# Shaping a minibinder for PilZ

The target is the pilus assembly protein PilZ from Desulfuromonas sp., or possibly one domain of it: MGPGAVLARRRHRGETNKAAGGKGMNEKRHESRFKERVQVRYGEQRPVKIGFTDDLSPKGFFIKTATIFAPKTELKIDLCLPGGETVSLEGTVRWAKRTSPDRIRLGQKGGMGIHVSRFVSGEEEYLRHCAEIQAKRMG

The starting design is an 88-residue minibinder: GEEEEERAERILLRLERRFMRRMRRYARRVGREIAWRFFELFMIYAAAALNPNNPEVYEADEEDDDFFAPPEDDDDEYFFRLLLAFIQ

Modelled complex:
């Protein structure tokens, strides 16, 4: 859990906190996850299945996809950052929701919440990208 | 089994390549951002159609799972309707 760790999760209750006062209770971790659509490849053995992130953070991300794995599954994941860099990492499925063609037509998202277990390559590029996204929120 | 998964992967790869061959034309007609949204939704829809019988929901572990909760809905429904009209 690095210094940039977030503030992750749960609902509220619990977070004491980092950002006192000014954020209320409040921010609920929204500040640690930022909207960012990145193409990814993932799989148990080889990262060949296609998905797309919907948000990113230093500790993890959500992959929007129809092909999911059960929680606690370890996946090999490659992310294609907008600058052309490839990040390779291993992640653990923390949450998974299946979808269907009907639900996709209605805009309902399925996919997997991924916690980064370790980086294989590209860690600096990934974290820099996360910092860039976070900085855009300020402006 | 594994043979079925390999077949689905090959089909999805073929669909991806086909879409990407047309991507430049799509981007000229609707813009790069919209064409990318079309690609995203098309690939997710195709994957779902190839696996229609999977269980619907998996549970998360109970600890700090808000960090990984599914994102709120956005304009995907609107773009999916555009996609269907676009490829008719």
């Amino acid at each position: 859990m690095g210094p940039g760790a977030v503030l992750a999760r749960r609902r509220h209750r619990g977070e004491t906190n980092k950002a006192a006062g000014g954020k209320g209770m409040n921010e609920k971790r929204h500040e640690s996850r930022f909207k960012e659509r990145v193409q990814v490849r993932y799989g148990e053995q080889r990262p060949v299945k296609i998905g797309f992130t919907d948000d990113l953070s230093p500790k993890g991300f959500f992959i929007k996809t129809a092909t999911i794995f059960a929680p606690k599954t370890e996946l090999k994941i490659d992310l294609c950052l907008p600058g052309g860099e490839t990040v390779s990492l291993e992640g653990t499925v923390r949450w998974a929701k299946r979808t269907s063609p009907d639900r996709i037509r209605l805009g309902q998202k399925g996919g997997m919440g991924i916690h980064v277990s370790r980086f294989v390559s590209g860690e600096e590029e990934y974290l820099r990208h996360c910092a860039e996204i976070q900085a855009k929120r300020m402006g | 089994g594994e043979e079925e998964e390999e077949r689905a992967e090959r089909i999805l790869l073929r669909l991806e390549r086909r879409f990407m061959r047309r991507m430049r034309r799509y981007a000229r007609r609707v813009g790069r951002e919209i064409a990318w949204r079309f690609f995203e939704l098309f690939m997710i829809y195709a994957a779902a159609a190839l696996n229609p019988n999977n269980p619907e929901v998996y549970e998360a572990d109970e600890e700090d799972d808000d960090f990984f909760a599914p994102p709120e809905d956005d304009d995907d429904e609107y773009f999916f309707r555009l996609l269907l009209a676009f490829i008719q």

The binder has three helices, with a long loop between the second and third. Its second helix lies against the target's I50, F52, P101 and I104, while the loop reaches across the target's A96, W95 and F62 toward R33. Acidic binder residues pair with the target's R37, R41, K49, K64 and K109.

Nothing here comes from the lab: both the structures and the outcomes are computed predictions.

## The second helix and the loop

I44P+Y58L+A69E seems, in the prediction, to weaken binding sharply. No reliable pose emerges, so only the old contacts offer clues. Binder I44 sits mid-helix against the target's F52, K64 and I104, and proline tends to disrupt a helix. In the loop, binder Y58 covers the target's I68, A70, P71 and A96 and hydrogen-bonds to R98, while the backbone of binder A69 bonds to target R33. Any of the three edits could be responsible.

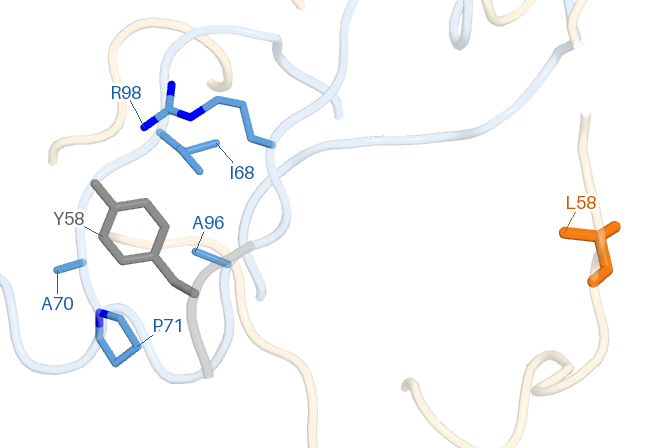
Y58L, laid onto the earlier pose near target I68, A70, P71, A96 and R98, with the old side chain gray, the new one orange and target residues blue. These views use one predicted model apiece and draw its polar contacts as dashes; the text counts only contacts that most of the models share.

With P70E, the binder may well bind far less tightly, the model suggests. The binder's loop proline rests on the target's F62 and W95. Glutamate keeps W95 and adds a salt bridge to target K97, but gives up F62, and binder F39 loses target I50. A new charge pair apparently cannot replace a nonpolar ring that suits aromatic neighbors and stiffens the loop.

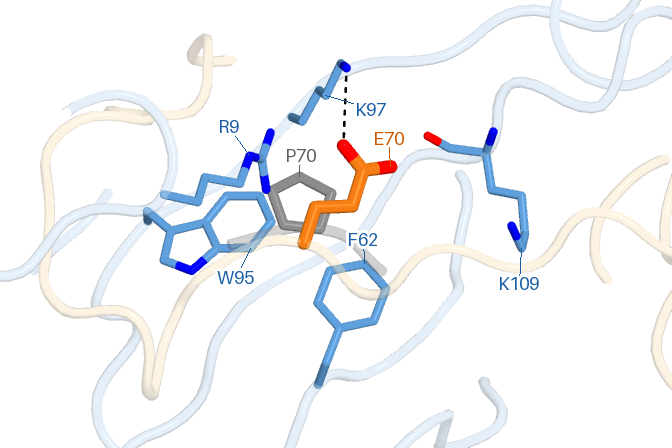
P70E with target F62, W95, K97 and K109.

The E40Y+Y45R+D75N mutant is predicted to bind much more weakly than the best design so far, and its pose shifts. Tyrosine at binder position 40 still lies against the target's F52 and K64, but cannot keep glutamate's salt bridges to R37 and K64. Binder Y45 covers the target's P101, I104 and R105, whereas arginine only grazes P101. Binder position 75 has little contact either way. Making the binder more positive probably suits this basic surface poorly, though the edits cannot be separated.

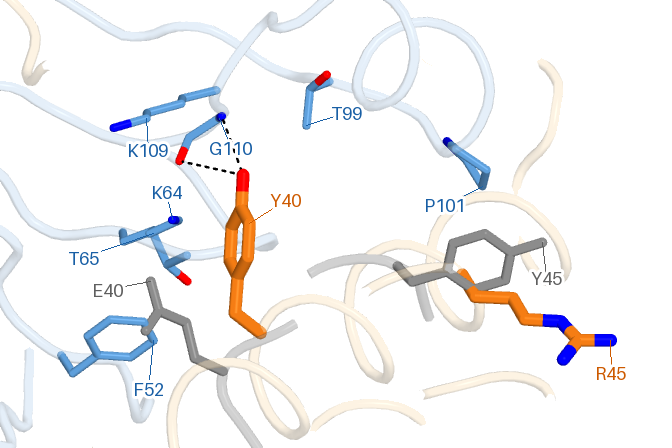
E40Y and Y45R, with the old binder laid onto the new pose, near target F52, K64, T65 and P101.

For E40D+I44P+N54D, the computed effect is strongly unfavorable, and the binder finds no dependable placement. Aspartate shortens the acid that links binder position 40 to the target's R37 and K64, and binder N54, which leans on target R98, turns negative. The mid-helix proline is again a natural suspect, but it has not been tested alone.

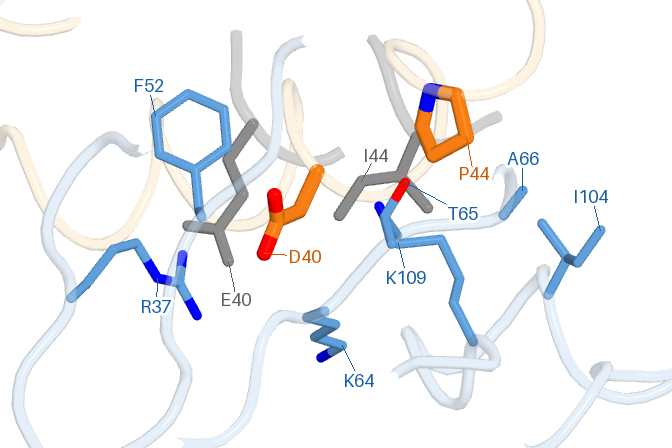
E40D and I44P near target R37, F52, K64 and I104.

## Acidic edges and their neighbors

The predicted call for E9W+N51D+D75Q is a large loss. Tryptophan removes the first-helix acid that pairs with target K49. In the loop, binder N51 has no lasting contact and D75 only brushes target R37. The lost charge pair may matter, but without a trustworthy pose that remains a guess.

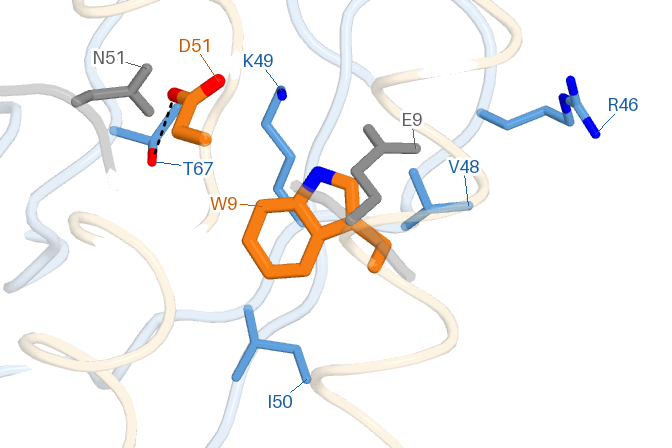
E9W and N51D near target V48, K49, I50 and T67.

D64M+P71T+D73H is expected to lower affinity. All three loop positions find new partners: binder M64 meets the target's P71 and W95, binder T71 trades target D54 for H30, and binder H73 lies against the target's K35 and K109. Meanwhile, binder E40 stops packing against target K64 and binder I44 loses target I104. Those losses along the second helix may outweigh the gains in the loop.

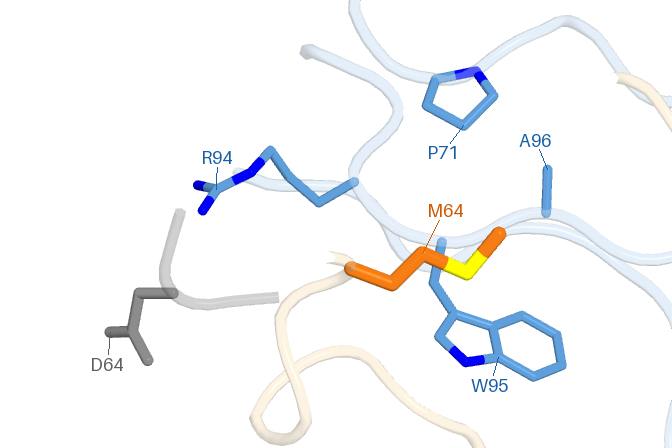
D64M, with the old binder laid onto the new pose, near target P71, R94, W95 and A96.

With E16T+D65L+E72R, modelled binding becomes much weaker, and no convincing complex forms. Threonine cannot maintain the salt bridge from binder E16, in the first helix, to target R41. The loop's D65 and E72 have no stable partners, but replacing them also strips negative charge from a binder facing many lysines and arginines, which could add to the damage.

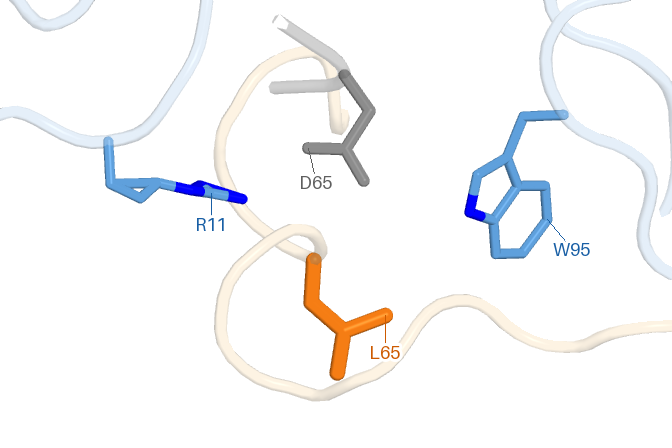
D65L, laid onto the earlier pose, near target R11 and W95.

Predicted binding for M43F+Y45I+D73E falls far below that of the best design so far. On the second helix, binder M43 lies against target I50 and Y45 spans the target's P101, I104 and R105. Binder D73 only skims the target's G107 and K109. The model settles on no pose. A stiffer ring at 43 or a smaller, branched side chain at 45 might spoil the fit, even though both are hydrophobic.

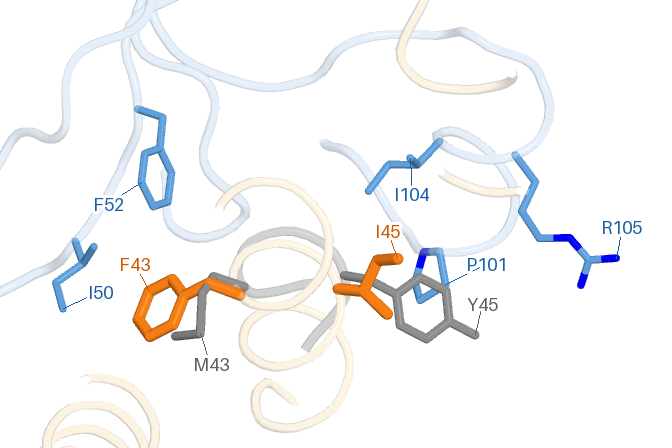
Y45I and M43F near target I50, F52, P101, I104 and R105.

E9K+D64E+D73S has a strongly unfavorable predicted effect, again without a credible pose. Lysine at binder position 9 replaces attraction to target K49 with likely repulsion. The other two edits alter loop residues with only glancing contacts, binder D64 at target R94 and binder D73 at target G107 and K109. The charge reversal is a plausible cause, though an unproven one.

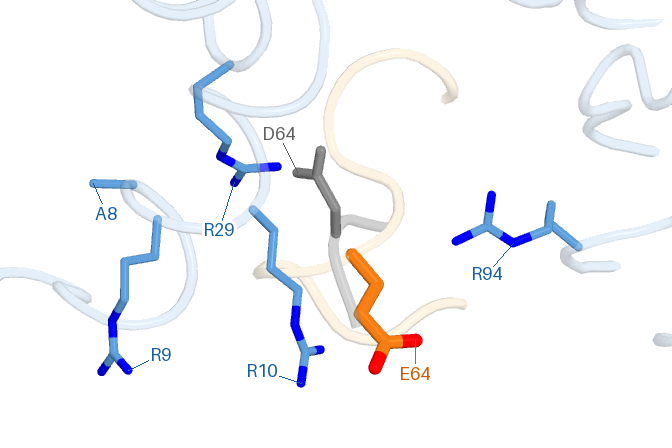
D64E near target R9, R10, R29 and R94.

## The loop around target R33 and W95

For D61W+D64I+F67Q, the computed call is a heavy loss. Two binder aspartates at the fringe of target R94 become hydrophobic. Binder F67, which lies against the target's R33, S57, K59 and G60 and bonds to R33 through its backbone, becomes polar. The resulting pose is too uncertain to show which change matters.

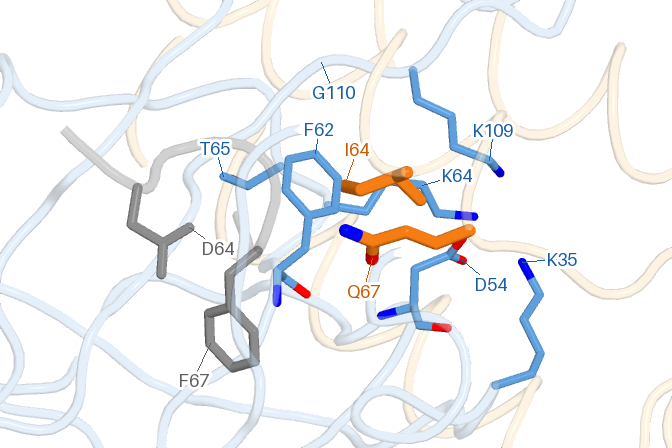
F67Q and D64I, laid onto the earlier pose, with target K35, D54, F62, K64 and K109.

P70Q appears to cut predicted affinity steeply. Glutamine leaves the target's F62 and W95 and only brushes R33. Binder F39 again loses target I50, and binder D76 loses its salt bridge to target K109, although a few contacts form elsewhere. Since a neutral side chain also fares badly here, glutamate's charge is unlikely to be the whole story. Proline's shape and rigidity are the likelier explanation.

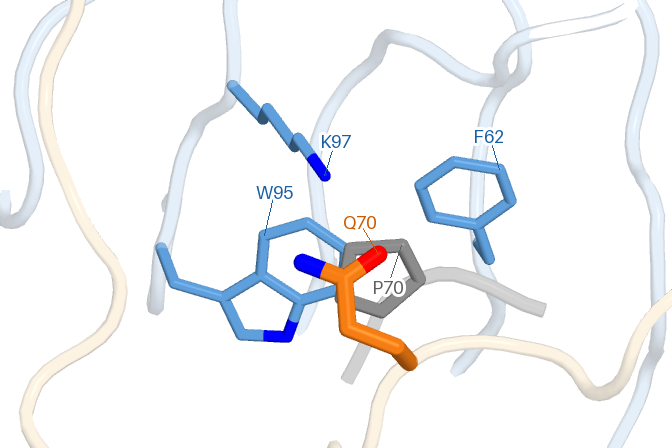
P70Q near target F62, W95 and K97.

With F67L, the binder is expected to hold the target more tightly. Leucine keeps the backbone hydrogen bond to target R33 but drops phenylalanine's packing against the target's R33, S57, K59 and G60. Other contacts go too, including binder Y45 with target R105 and the backbone bond between binder Y58 and target A96. The contacts do not explain the gain, though the aromatic ring is evidently dispensable. F67L is carried forward.

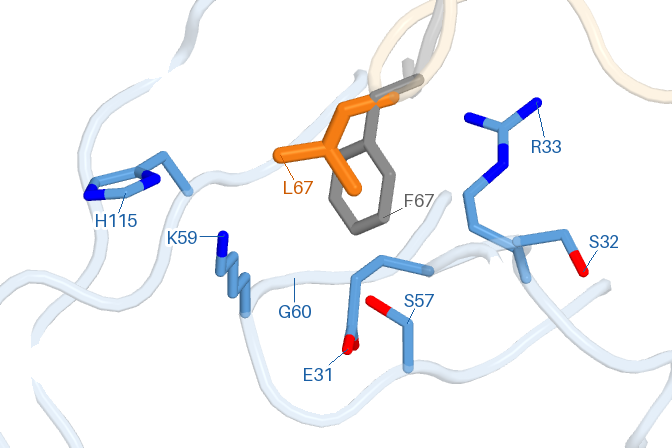
F67L near target R33, S57, K59 and G60.

Adding E9D+P55L+E77A gives stronger predicted binding than the best design so far. Binder D9 preserves the salt bridge to target K49, and binder E5 now joins it from one helical turn away. Binder position 55 stays at the margin of target R98. In the third helix, alanine at 77 gives up glutamate's packing on target L106 for light contact, and back in the loop binder F68 regains target G113. The second acid at K49 may help, but no single edit can take the credit. All three are kept alongside F67L.

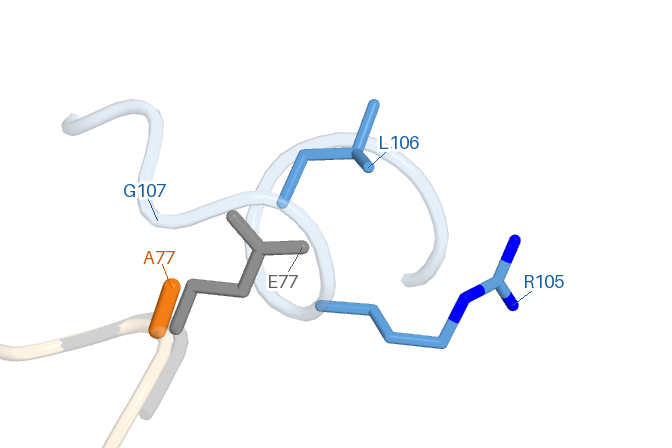
E77A near target R105, L106 and G107.

The modelled effect of N54L+P70K+E72G is unfavorable. Binder P70's contact with target W95 disappears, as do the light touches of binder N54 on target R98 and binder E72 on target K109. Binder A60 also leaves W95, and binder Y58 loses target I68. The result fits the earlier replacements of P70, although the other two edits may contribute.

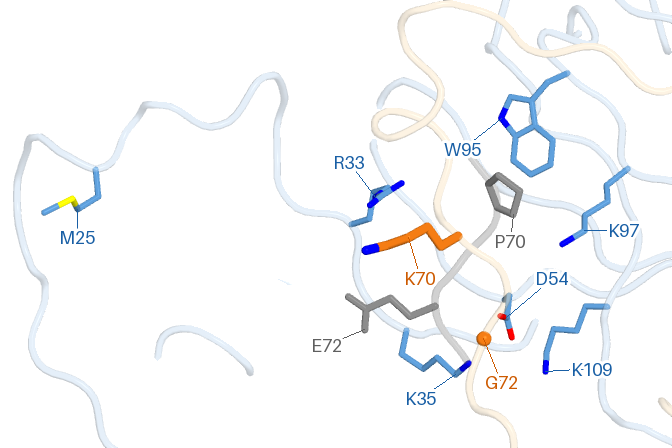
P70K and E72G near target R33, W95, K97 and K109.

## The rim near target R98 and P101

The predicted call for N53E is no real change. The binder's loop asparagine has no regular partner, and glutamate only just reaches target R98, without forming a salt bridge. Binder Y58 loses the target's I68 and A96, and binder A60 loses target W95, at no apparent cost. The edit is not kept.

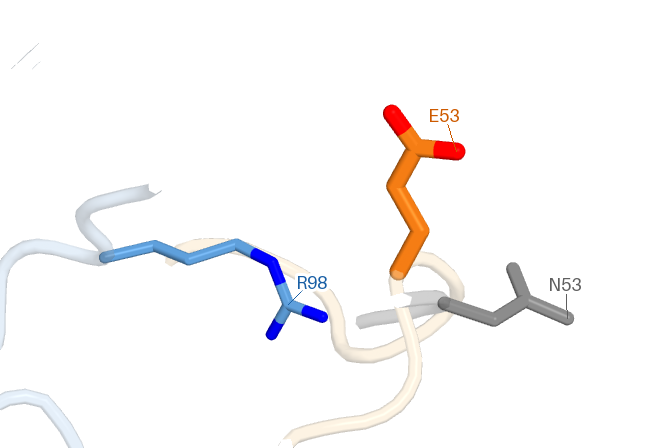
N53E beside target R98.

N54Q+D66G+F68G seems to leave computed affinity about where it is. Binder Q54 stays peripheral, but glycine at 68 removes a ring that lies against the target's G60, R94, G113, I114 and H115. Both new glycines make backbone hydrogen bonds to target R33, while binder L67 gains a backbone bond to target W95 and packs against H115. The more flexible loop may be making up for the missing ring. These edits are also left behind.

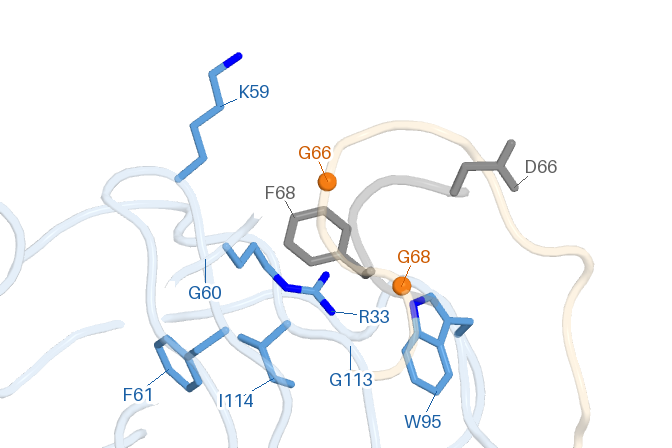
F68G and D66G near target R33, G60, W95, G113 and I114.

With A49K, the binder is predicted to bind much as before. At the end of the second helix, alanine hardly reaches target P101, whereas lysine's longer chain rests against it. Binder D61 also gains a salt bridge to target R94. This edge seems to tolerate a positive charge without rewarding the extra contact, and the edit is not retained.

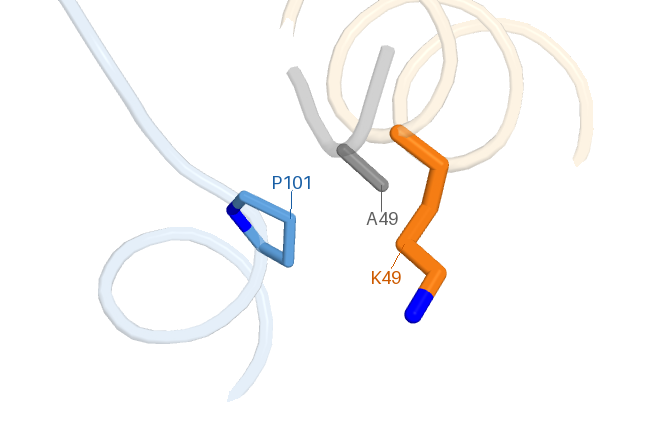
A49K beside target P101.

## What this target wants

The best design overall carries E9D+P55L+F67L+E77A and is predicted to bind better than the start, with a confidently modelled interface: GEEEEERADRILLRLERRFMRRMRRYARRVGREIAWRFFELFMIYAAAALNPNNLEVYEADEEDDDLFAPPEDDDDAYFFRLLLAFIQ

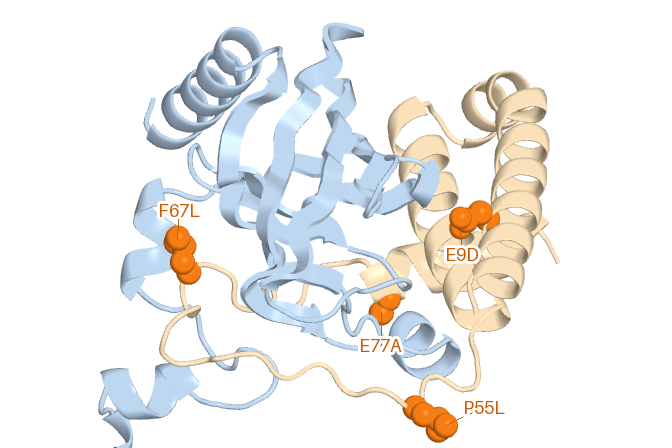
The whole final complex, with the target pale blue, the binder pale orange and the side chains that differ from the start as orange spheres.

The predictions favor an intact second helix with a largely hydrophobic face. Binder F39, M43 and I44 cover the target's I50 and F52 between them, while binder I44, Y45, A48 and F80 cover the patch around target P101 and I104. Acids frame that core: binder E5 and D9 meet target K49, binder E16 meets target R41, and binder E40, D74 and D76 serve the target's cluster of K35, R37, K64 and K109. Evidence for these positions comes from modelled contacts and combined edits, so their individual worth is uncertain.

In the binder's loop, the clearest predicted preferences are proline at 70, against target W95, and leucine over phenylalanine at 67, whose backbone bonds to target R33. Binder Y58 and F68 provide broad aromatic contacts, although F68 can go when its neighbors change with it.

The predictions argue most directly against polar or charged replacements for binder P70, and more tentatively against proline within the second helix or removing acids that face the target's basic residues. They also give little reason to chase extra contacts at rim positions such as binder 49 and 53.